Substitutions in a nanobody against a bacterial DUF7768 domain-containing protein

Target sequence: MEKALAYVCCPSDAGKAKMQKYCRKIYELGYVPICPQFGFSPFLNEGEAEDMQAFQRMSHMVLRRCRMVVVCGKEMTGTMNTEISMADRLHIICTTLDGLIRIKEAQ

Starting nanobody, numbered sequentially along the chain: QVQLVESGGGLVQAGGSLRLSCAASGYNYRILEEGWYRQAPGKERELVAGITISNDLTYYADSVKGRFTISRDNAKNTVYLQMNSLKPEDTAVYYCAAEAVNKKVKYYWGQGTQVTVSS

Backbone model:
């Protein structure tokens, strides 16, 4: 059985430790965490407009392939709002990390 | 800011049915999930049912599966809890809740509506 991909939606400045914590929790819940900030940012230059555009396009490409978008943490950014809007338009599950726990525990 | 208003509570005989409504209003917010919780006297508040707004994924506490159904009406911005085959142990104050985003992720609660199931 193929495990569902869960897009990690969090601030780009959350830091490596927090992103690892979010990914670990999602993994423990039985999903495959997809974290573009953790996966793509290490080889892209935030100071370059083309790299920022590529980051956004790659992130949106993987988001479309995920079963869900999981909002992690309490802070929101403009980028996160865009990702939530995409999930809504695509009818992809959109919840928070707490919500994912509720969904998993009720099954 | 999100405001949630419950309605539809009341007194019903065991085996009966009741439908709760939760109307959401406010500005500059996006609701990700809504749900129903309940609290009986002397007990902790517990999840009853939830629904994700983006794709209508529903989930239920074991104690109500098969008897309760959560749904929503996008045109009315309203979430419903259809409660069938009610039992005296379903007696509680039922609260609507929403997890919503604007500048922050916040959880909002309604004022509650009493449901009493008599034997």
């Amino acid at each position: 059985m193929e495990k569902a991909l869960a897009y990690v939606c969090c601030p780009s400045d959350a830091g490596k430790a927090k992103m690892q914590k979010y990914c670990r929790k999602i993994y423990e819940l039985g999903y495959v965490p997809i974290c573009p900030q953790f996966g793509f940012s290490p080889f892209l230059n935030e100071g370059e407009a083309e790299d920022m555009q590529a980051f956004q396009r790659m992130s949106h490409m993987v988001l479309r392939r995920c079963r869900m978008v999981v909002v992690c943490g309490k802070e929101m950014t403009g980028t996160m709002n865009t990702e939530i809007s995409m999930a809504d338009r695509l009818h992809i599950i959109c919840t928070t990390l707490d919500g994912l726990i509720r969904i998993k525990e009720a099954q | 800011q999100v405001q949630l208003v419950e309605s539809g509570g009341g007194l019903v005989q065991a085996g009966g049915s009741l439908r709760l409504s939760c109307a959401a209003s406010g500005y500059n917010y996006r609701i990700l999930e809504e749900g129903w919780y309940r609290q009986a006297p002397g007990k902790e508040r517990e999840l009853v049912a939830g629904i994700t707004i983006s794709n209508d994924l529903t989930y239920y506490a074991d104690s109500v599966k098969g008897r309760f159904t959560i749904s929503r009406d996008n045109a009315k911005n309203t979430v419903y809890l259809q409660m069938n085959s009610l039992k005296p142990e379903d007696t509680a104050v039922y609260y609507c809740a929403a997890e919503a985003v604007n500048k922050k992720v916040k959880y909002y609660w309604g004022q509650g509506t009493q449901v009493t199931v008599s034997s």

Nothing here has been measured; every structure and every effect on binding is a computed prediction.

1. The first candidate is Y59W/N102M/V105E, and predicted binding deteriorates sharply relative to the starting design. The model cannot place it reliably, so we have only the old contacts to go on. The binder's Tyr59, in CDR2, rests against target Arg102, Ile103 and Ala106. In CDR3, Asn102 only grazes the target, while Val105 lies against target Lys74 and Met76 and shares a backbone hydrogen bond with Lys74. A glutamate there could be repelled by target Glu75, but the three substitutions cannot be separated.

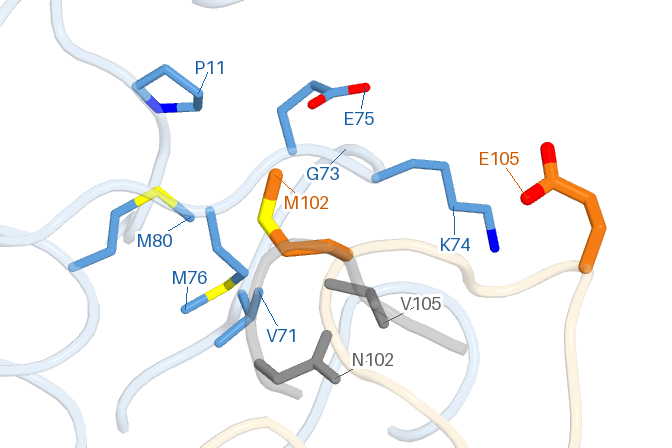
N102M/V105E laid onto the earlier pose near target Lys74, Glu75 and Met76, with old side chains gray, new ones orange and target residues blue. In every panel, a dashed line is a polar contact in that particular model; some don't hold up in repeat predictions, and the text doesn't count them.

2. Here's the takeaway for I53L: predicted binding holds steady. The binder's Ile53, in CDR2, has no persistent contact with the target, and leucine merely brushes target Asp88. Exchanging similar hydrophobic side chains at the margin seems to matter little, and we keep the starting design.

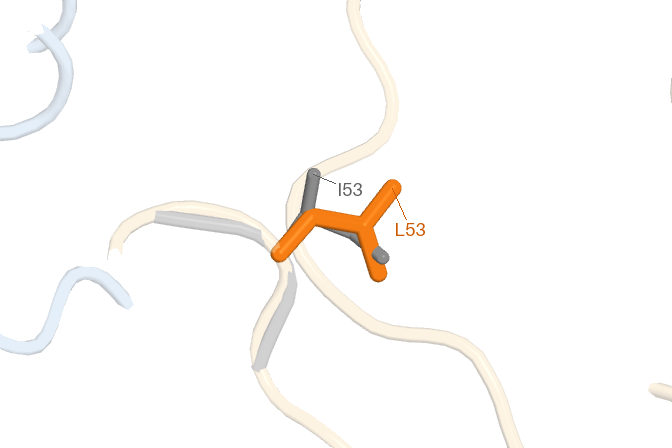
I53L, with no target residue close enough to be drawn.

3. S54F makes predicted binding stronger. The binder's Ser54, in CDR2, hydrogen-bonds to target His91 and to the backbone of Ile92 and Cys94. Phenylalanine instead settles against target Ile84, Ala87, Asp88 and Cys94, between a helix and a strand, while the binder's Leu32 shifts from target Val71 to Cys94. Covering this largely nonpolar patch with a ring is probably worth more than the serine's hydrogen bonds. This becomes the best design so far.

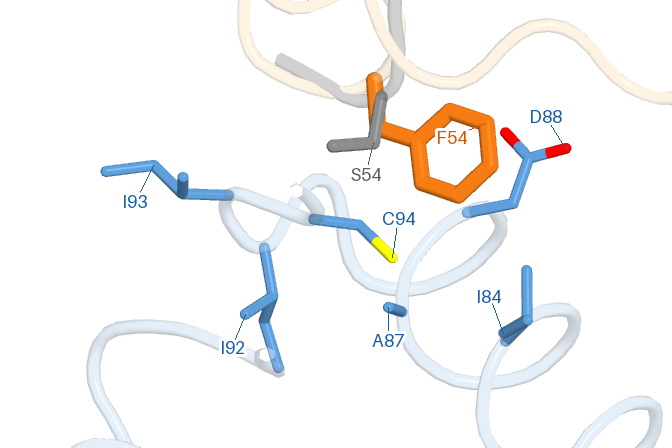
S54F among target Ile84, Ala87, Asp88 and Cys94.

4. For E33Y/Y59K/K104R, the computed call is much weaker binding than the best design so far, and no trustworthy pose emerges. The binder's Glu33, in CDR1, hydrogen-bonds to target Thr95 and forms a salt bridge with target Arg102. Tyrosine removes that charge, and lysine at binder position 59 would bring a positive one near the same arginine. Both plausibly hurt, whereas K104R preserves the charge facing target Glu75, but none is tested alone here.

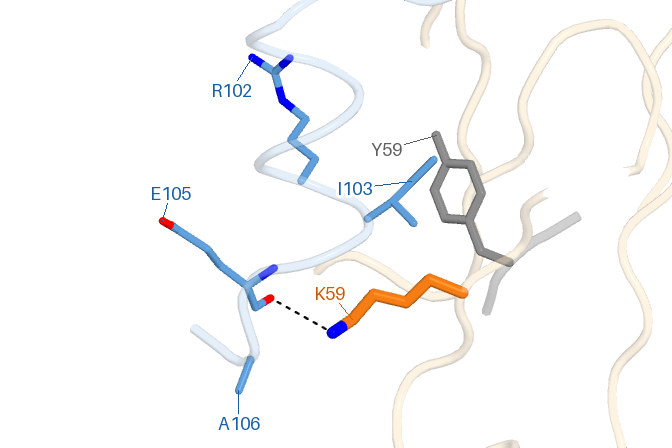
Y59K beside target Arg102, Ile103, Glu105 and Ala106.

5. With K104R alone, the binder is expected to track the best design so far closely. Arginine at this CDR3 position lies against target Glu75 and forms a salt bridge with it, just as lysine does, although the binder's Val105 loses touch with target Met76. Either basic residue appears to serve, which points to the other substitutions in candidate 4. We keep lysine for now.

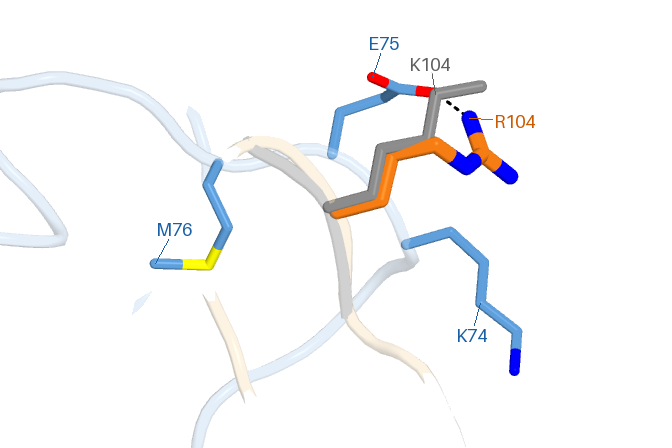
K104R near target Lys74, Glu75 and Met76.

6. R30Q/T52I/Y59S is predicted to leave the binder far less able to bind, with its placement uncertain. The binder's Arg30, in CDR1, lies along target Ile84 and Ser85 and hydrogen-bonds to the serine, while Thr52 in CDR2 only skims target Ile93, Cys94 and Ile103. Glutamine shortens the reach of position 30 and serine removes the ring at 59, so two established contacts may be compromised together. We learn little about the isoleucine.

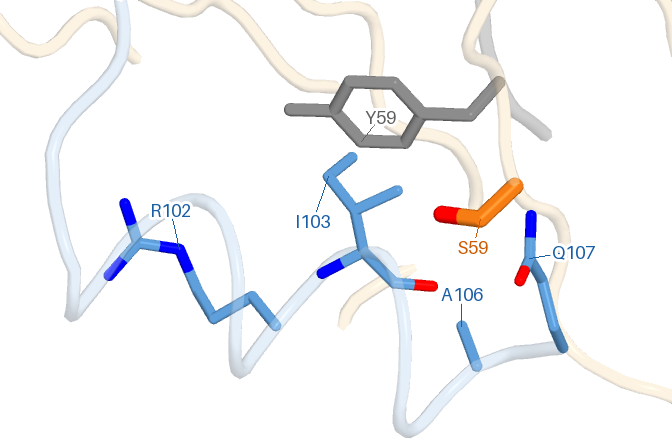
Y59S facing target Arg102, Ile103 and Ala106.

7. Next is L32Y/Y59F/V105G; relative to the best design so far, predicted binding deteriorates severely. Again the model finds no dependable arrangement. The binder's Leu32, in CDR1, sits against target Cys94, where tyrosine may be too bulky. Glycine at binder position 105 removes the side chain touching target Lys74 and Met76 and may loosen the loop, while Y59F loses only a hydroxyl. The responsibility remains unassigned.

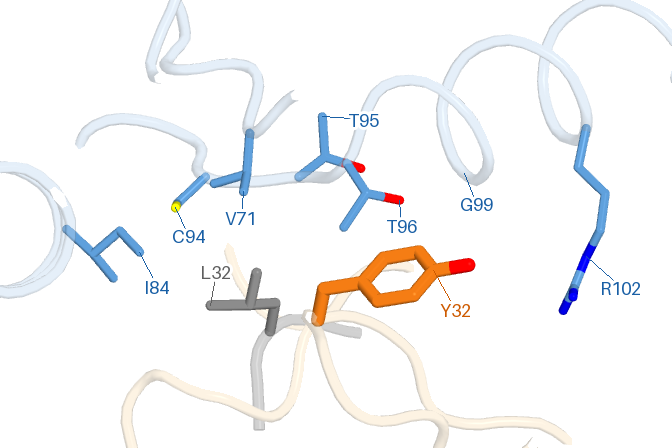
L32Y among target Val71, Ile84, Cys94 and Thr95.

8. The takeaway for F54Y/K104H/V105T is that predicted binding falls a long way. The binder's Tyr54 keeps target Ile84, Asp88 and Cys94 but loses Ala87. His104, likely to be mostly uncharged, gives up the salt bridge to target Glu75, and Thr105 keeps the backbone hydrogen bond to target Lys74 without valine's packing. The binder's Arg30 also slips, trading packing against target Ser85 for a hydrogen bond to the Asn81 backbone. These losses may well add up.

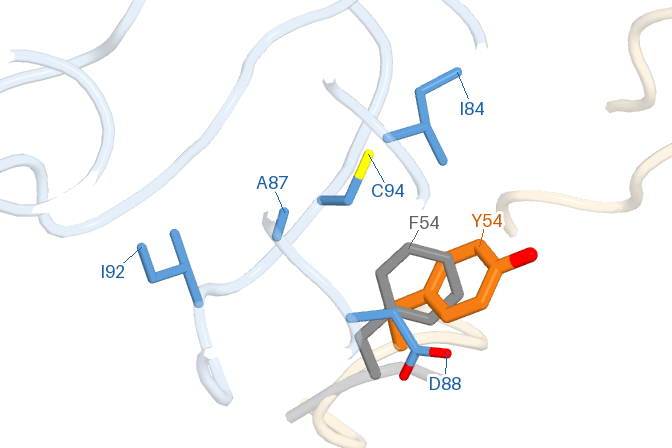
F54Y beside target Ile84, Ala87, Asp88 and Cys94.

9. L32E makes predicted binding much weaker, and the complex can no longer be modelled with confidence. This time one substitution is responsible. The binder's Leu32 contacts target Cys94, with the hydrophobic Val71 and Ile84 nearby. A glutamate would probably have to shed water there without finding a compensating charge.

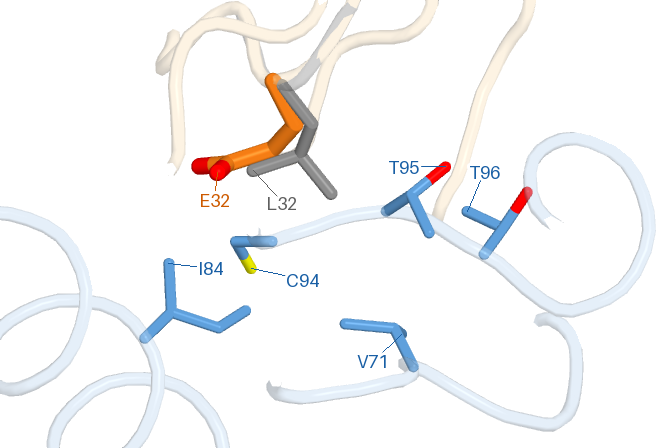
L32E laid onto the earlier pose, near target Val71, Ile84 and Cys94.

10. For T52A/F54W/Y107F, the prediction is greatly weakened binding. The binder's Trp54 hydrogen-bonds to target Asp88 and leans on Asp88 and His91, but leaves Ile84, Ala87 and Cys94, as though too large for phenylalanine's place. Ala52 makes only a glancing contact with target Thr95, and Phe107 in CDR3 has less contact with target Arg102 than tyrosine did. Elsewhere the binder's Glu99 gains a salt bridge to target Lys74, but its Lys103 loses a backbone hydrogen bond to Met76. The displaced ring is my suspect, though it is not isolated.

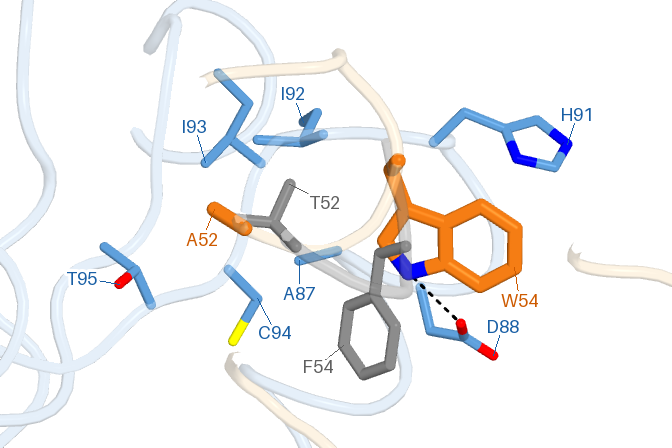
F54W and T52A near target Asp88, His91, Cys94 and Thr95.

11. With Y59E/N102S/K104R included, the binder is expected to underperform the best design so far by a wide margin. There is no reliable pose to inspect. K104R was neutral alone, and the binder's Asn102 hardly engages the target, so suspicion falls on Y59E. Glutamate might seem a good partner for target Arg102, but it is a poor replacement for a ring covering target Ile103 and Ala106.

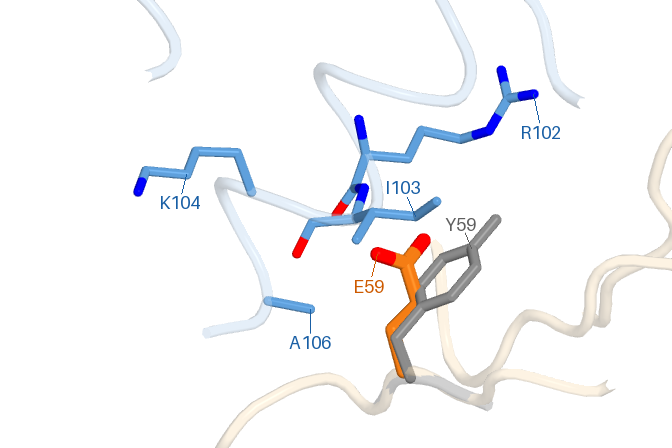
Y59E laid onto the earlier pose, near target Arg102, Ile103 and Ala106.

12. E33S/F54S/Y107L renders the binder, by prediction, far less effective, and its position on the target is unresolved. Returning to serine at binder position 54 undoes the gain of candidate 3. The binder also loses the Glu33 charge paired with target Arg102 and the Tyr107 ring resting on that arginine. Weakening both sites together could explain the size of the drop.

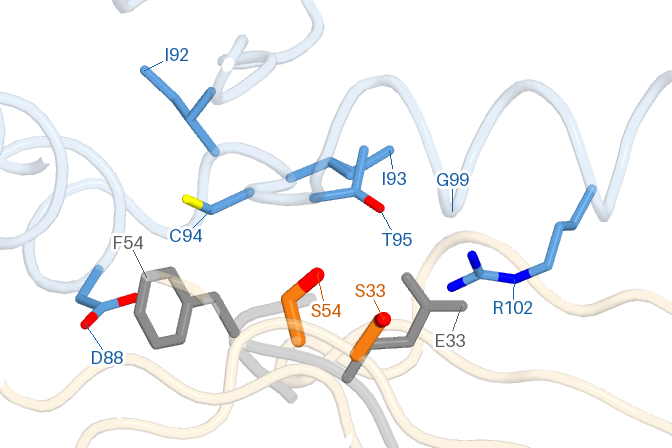
F54S and E33S near target Asp88, Cys94, Thr95 and Arg102.

13. For N102G/K104R/Y107F, predicted binding improves on the best design so far. The binder's Gly102 just brushes target Met76, Arg104 keeps the salt bridge to target Glu75, and Phe107 touches target Arg102 only lightly. The visible gain is next door, where the binder's Val101 now reaches target Ile84. Glycine may let CDR3 settle differently, but the contacts do not establish which substitution helps. All three are carried forward.

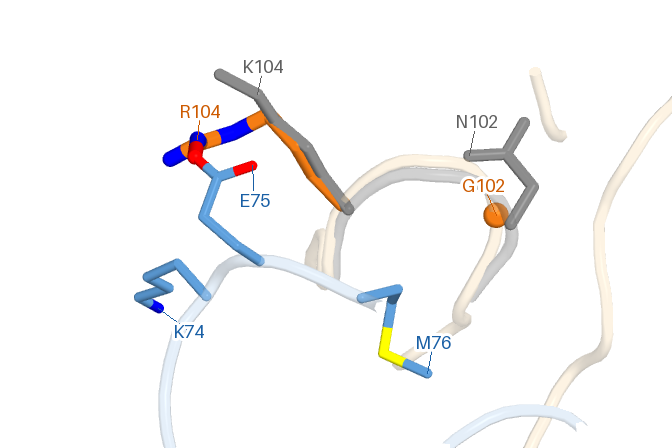
K104R and N102G alongside target Lys74, Glu75 and Met76.

14. The takeaway for F54I/G102A/V105F is a steep decline in predicted binding. The binder's Ile54 retains target Asp88 and Cys94 but not Ile84 or Ala87, and Ala102 remains marginal. Phe105 actually spreads further than valine, over target Val71, Lys74, Glu75 and Met76. However, the binder's Leu32 moves from target Cys94 and Thr95 to Val71, and its Arg30 loses packing against Ser85 while gaining a hydrogen bond to Asn81. The extra contact at 105 apparently cannot offset the rearrangement.

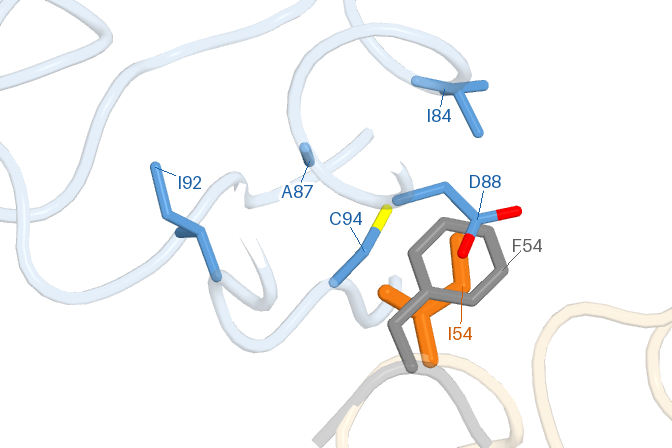
F54I near target Ile84, Ala87, Asp88 and Cys94.

15. R30S/N55W/Y59W makes predicted binding far weaker and leaves the model unsure where the binder sits. Serine is probably too short to replace the binder's Arg30 against target Ile84 and Ser85. The binder's Asn55, in CDR2, fits against target His91 and Ile93 and hydrogen-bonds to the His91 backbone, an arrangement that tryptophan could crowd. Position 59 at least stays aromatic, but we cannot apportion the loss from this candidate.

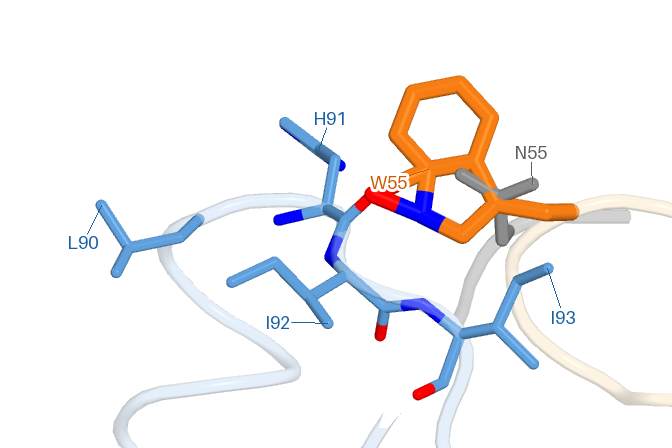
N55W beside target His91, Ile92 and Ile93.

16. For Y59W by itself, the computed call is essentially unchanged binding. The binder's Trp59 still covers target Ile103 and Ala106 but releases Arg102, which the binder's Phe107 now lies against. Framework Lys65 of the binder loses its hydrogen bond to the target Ala106 backbone. A larger ring seems tolerated, so the other substitutions in candidates 1 and 15 are the likelier causes of those losses. We keep tyrosine.

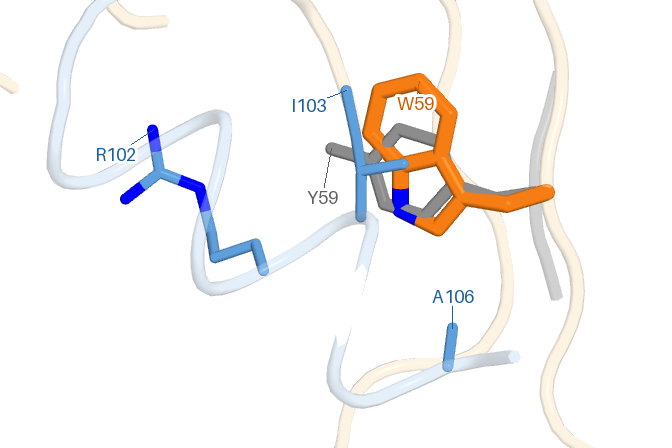
Y59W against target Arg102, Ile103 and Ala106.

17. With E34M/T52I/L57F included, the binder is expected to outbind the best design so far. In CDR2, Ile52 makes firm contact with target Ile93 and Ile103, which threonine only skimmed, and Phe57 takes over leucine's contact with the same pair. Neither glutamate nor methionine at binder position 34 engages the target steadily. Fuller hydrophobic coverage plausibly outweighs the lost hydrogen bonds from binder Asn55 to target His91 and from binder Lys103 to target Met76, though no substitution is isolated. We carry all three forward.

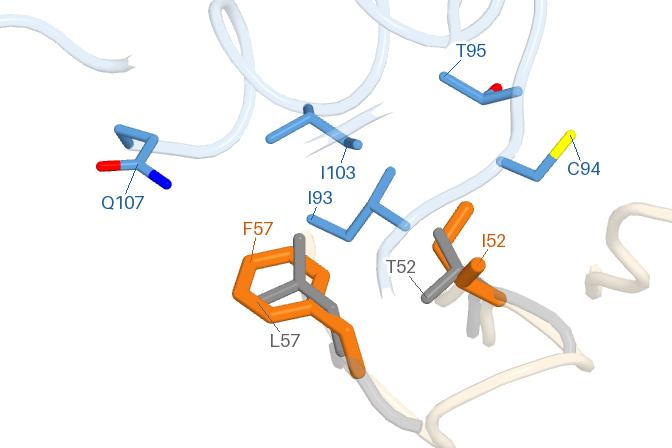
T52I and L57F near target Ile93, Cys94 and Ile103.

18. R30S is predicted to render the binder much less effective than the best design so far. Arginine at this position lies along target Ile84 and Ser85 and hydrogen-bonds to Ser85, whereas serine makes no lasting contact. The binder's Asn55 also loses its packing against target His91. With no salt bridge involved, arginine's reach and hydrogen bonding are probably what count. We keep Arg30.

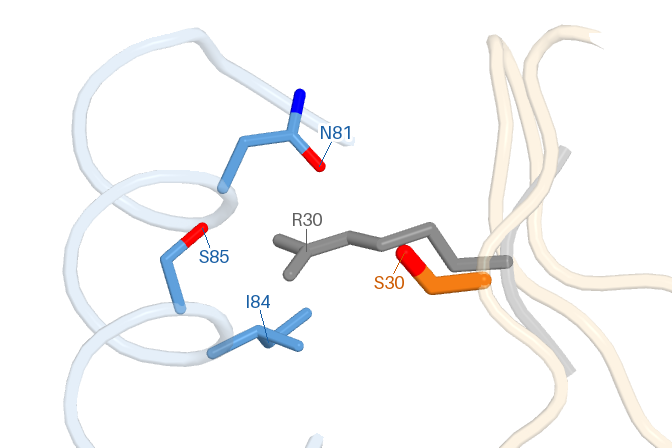
R30S opposite target Asn81, Ile84 and Ser85.

The best design overall is candidate 17, which carries E34M/T52I/S54F/L57F/N102G/K104R/Y107F. It has a confidently modelled interface and is predicted to bind far better than the starting design.

Final sequence: QVQLVESGGGLVQAGGSLRLSCAASGYNYRILEMGWYRQAPGKERELVAGIIIFNDFTYYADSVKGRFTISRDNAKNTVYLQMNSLKPEDTAVYYCAAEAVGKRVKFYWGQGTQVTVSS

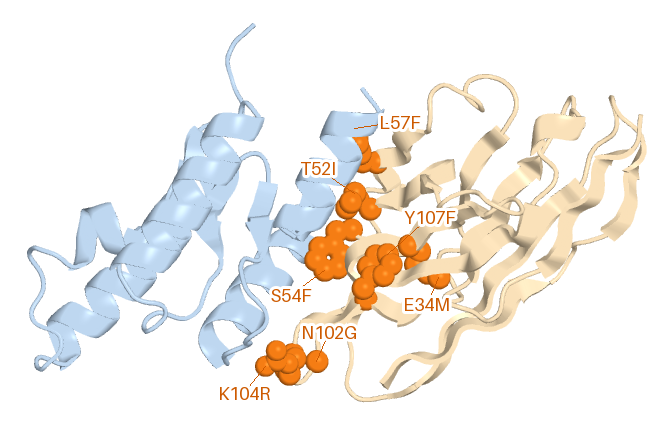
The final complex, with the target pale blue, the binder pale orange and the side chains that differ from the start as orange spheres.

For this target, the predictions favor a hydrophobic center with well-placed polar contacts around it. The clearest evidence is for the binder's Phe54 against target Ile84, Ala87, Asp88 and Cys94, Leu32 against target Cys94, and the long Arg30 along target Ile84 and Ser85. They also favor nonpolar side chains at binder positions 52 and 57 over target Ile93 and Ile103, and tyrosine or tryptophan at 59 over target Ile103 and Ala106.

Around that center, the favored design pairs its Glu33 and Glu99 with target Arg102, and a basic residue at 104, lysine or arginine, with target Glu75. It keeps Asn55 against target His91 and Ile93, Val101 against Met76 and Ile84, Val105 against Lys74 and Met76, and a ring at 107 against Arg102. Most of these are not tested singly.

The predictions argue most directly against an acidic residue at binder position 32 and a short side chain at 30. More tentatively, since the substitutions come in combinations, they disfavor replacing Phe54 or Val105, removing the charge at 33 or 104, and putting a small or charged residue at 59.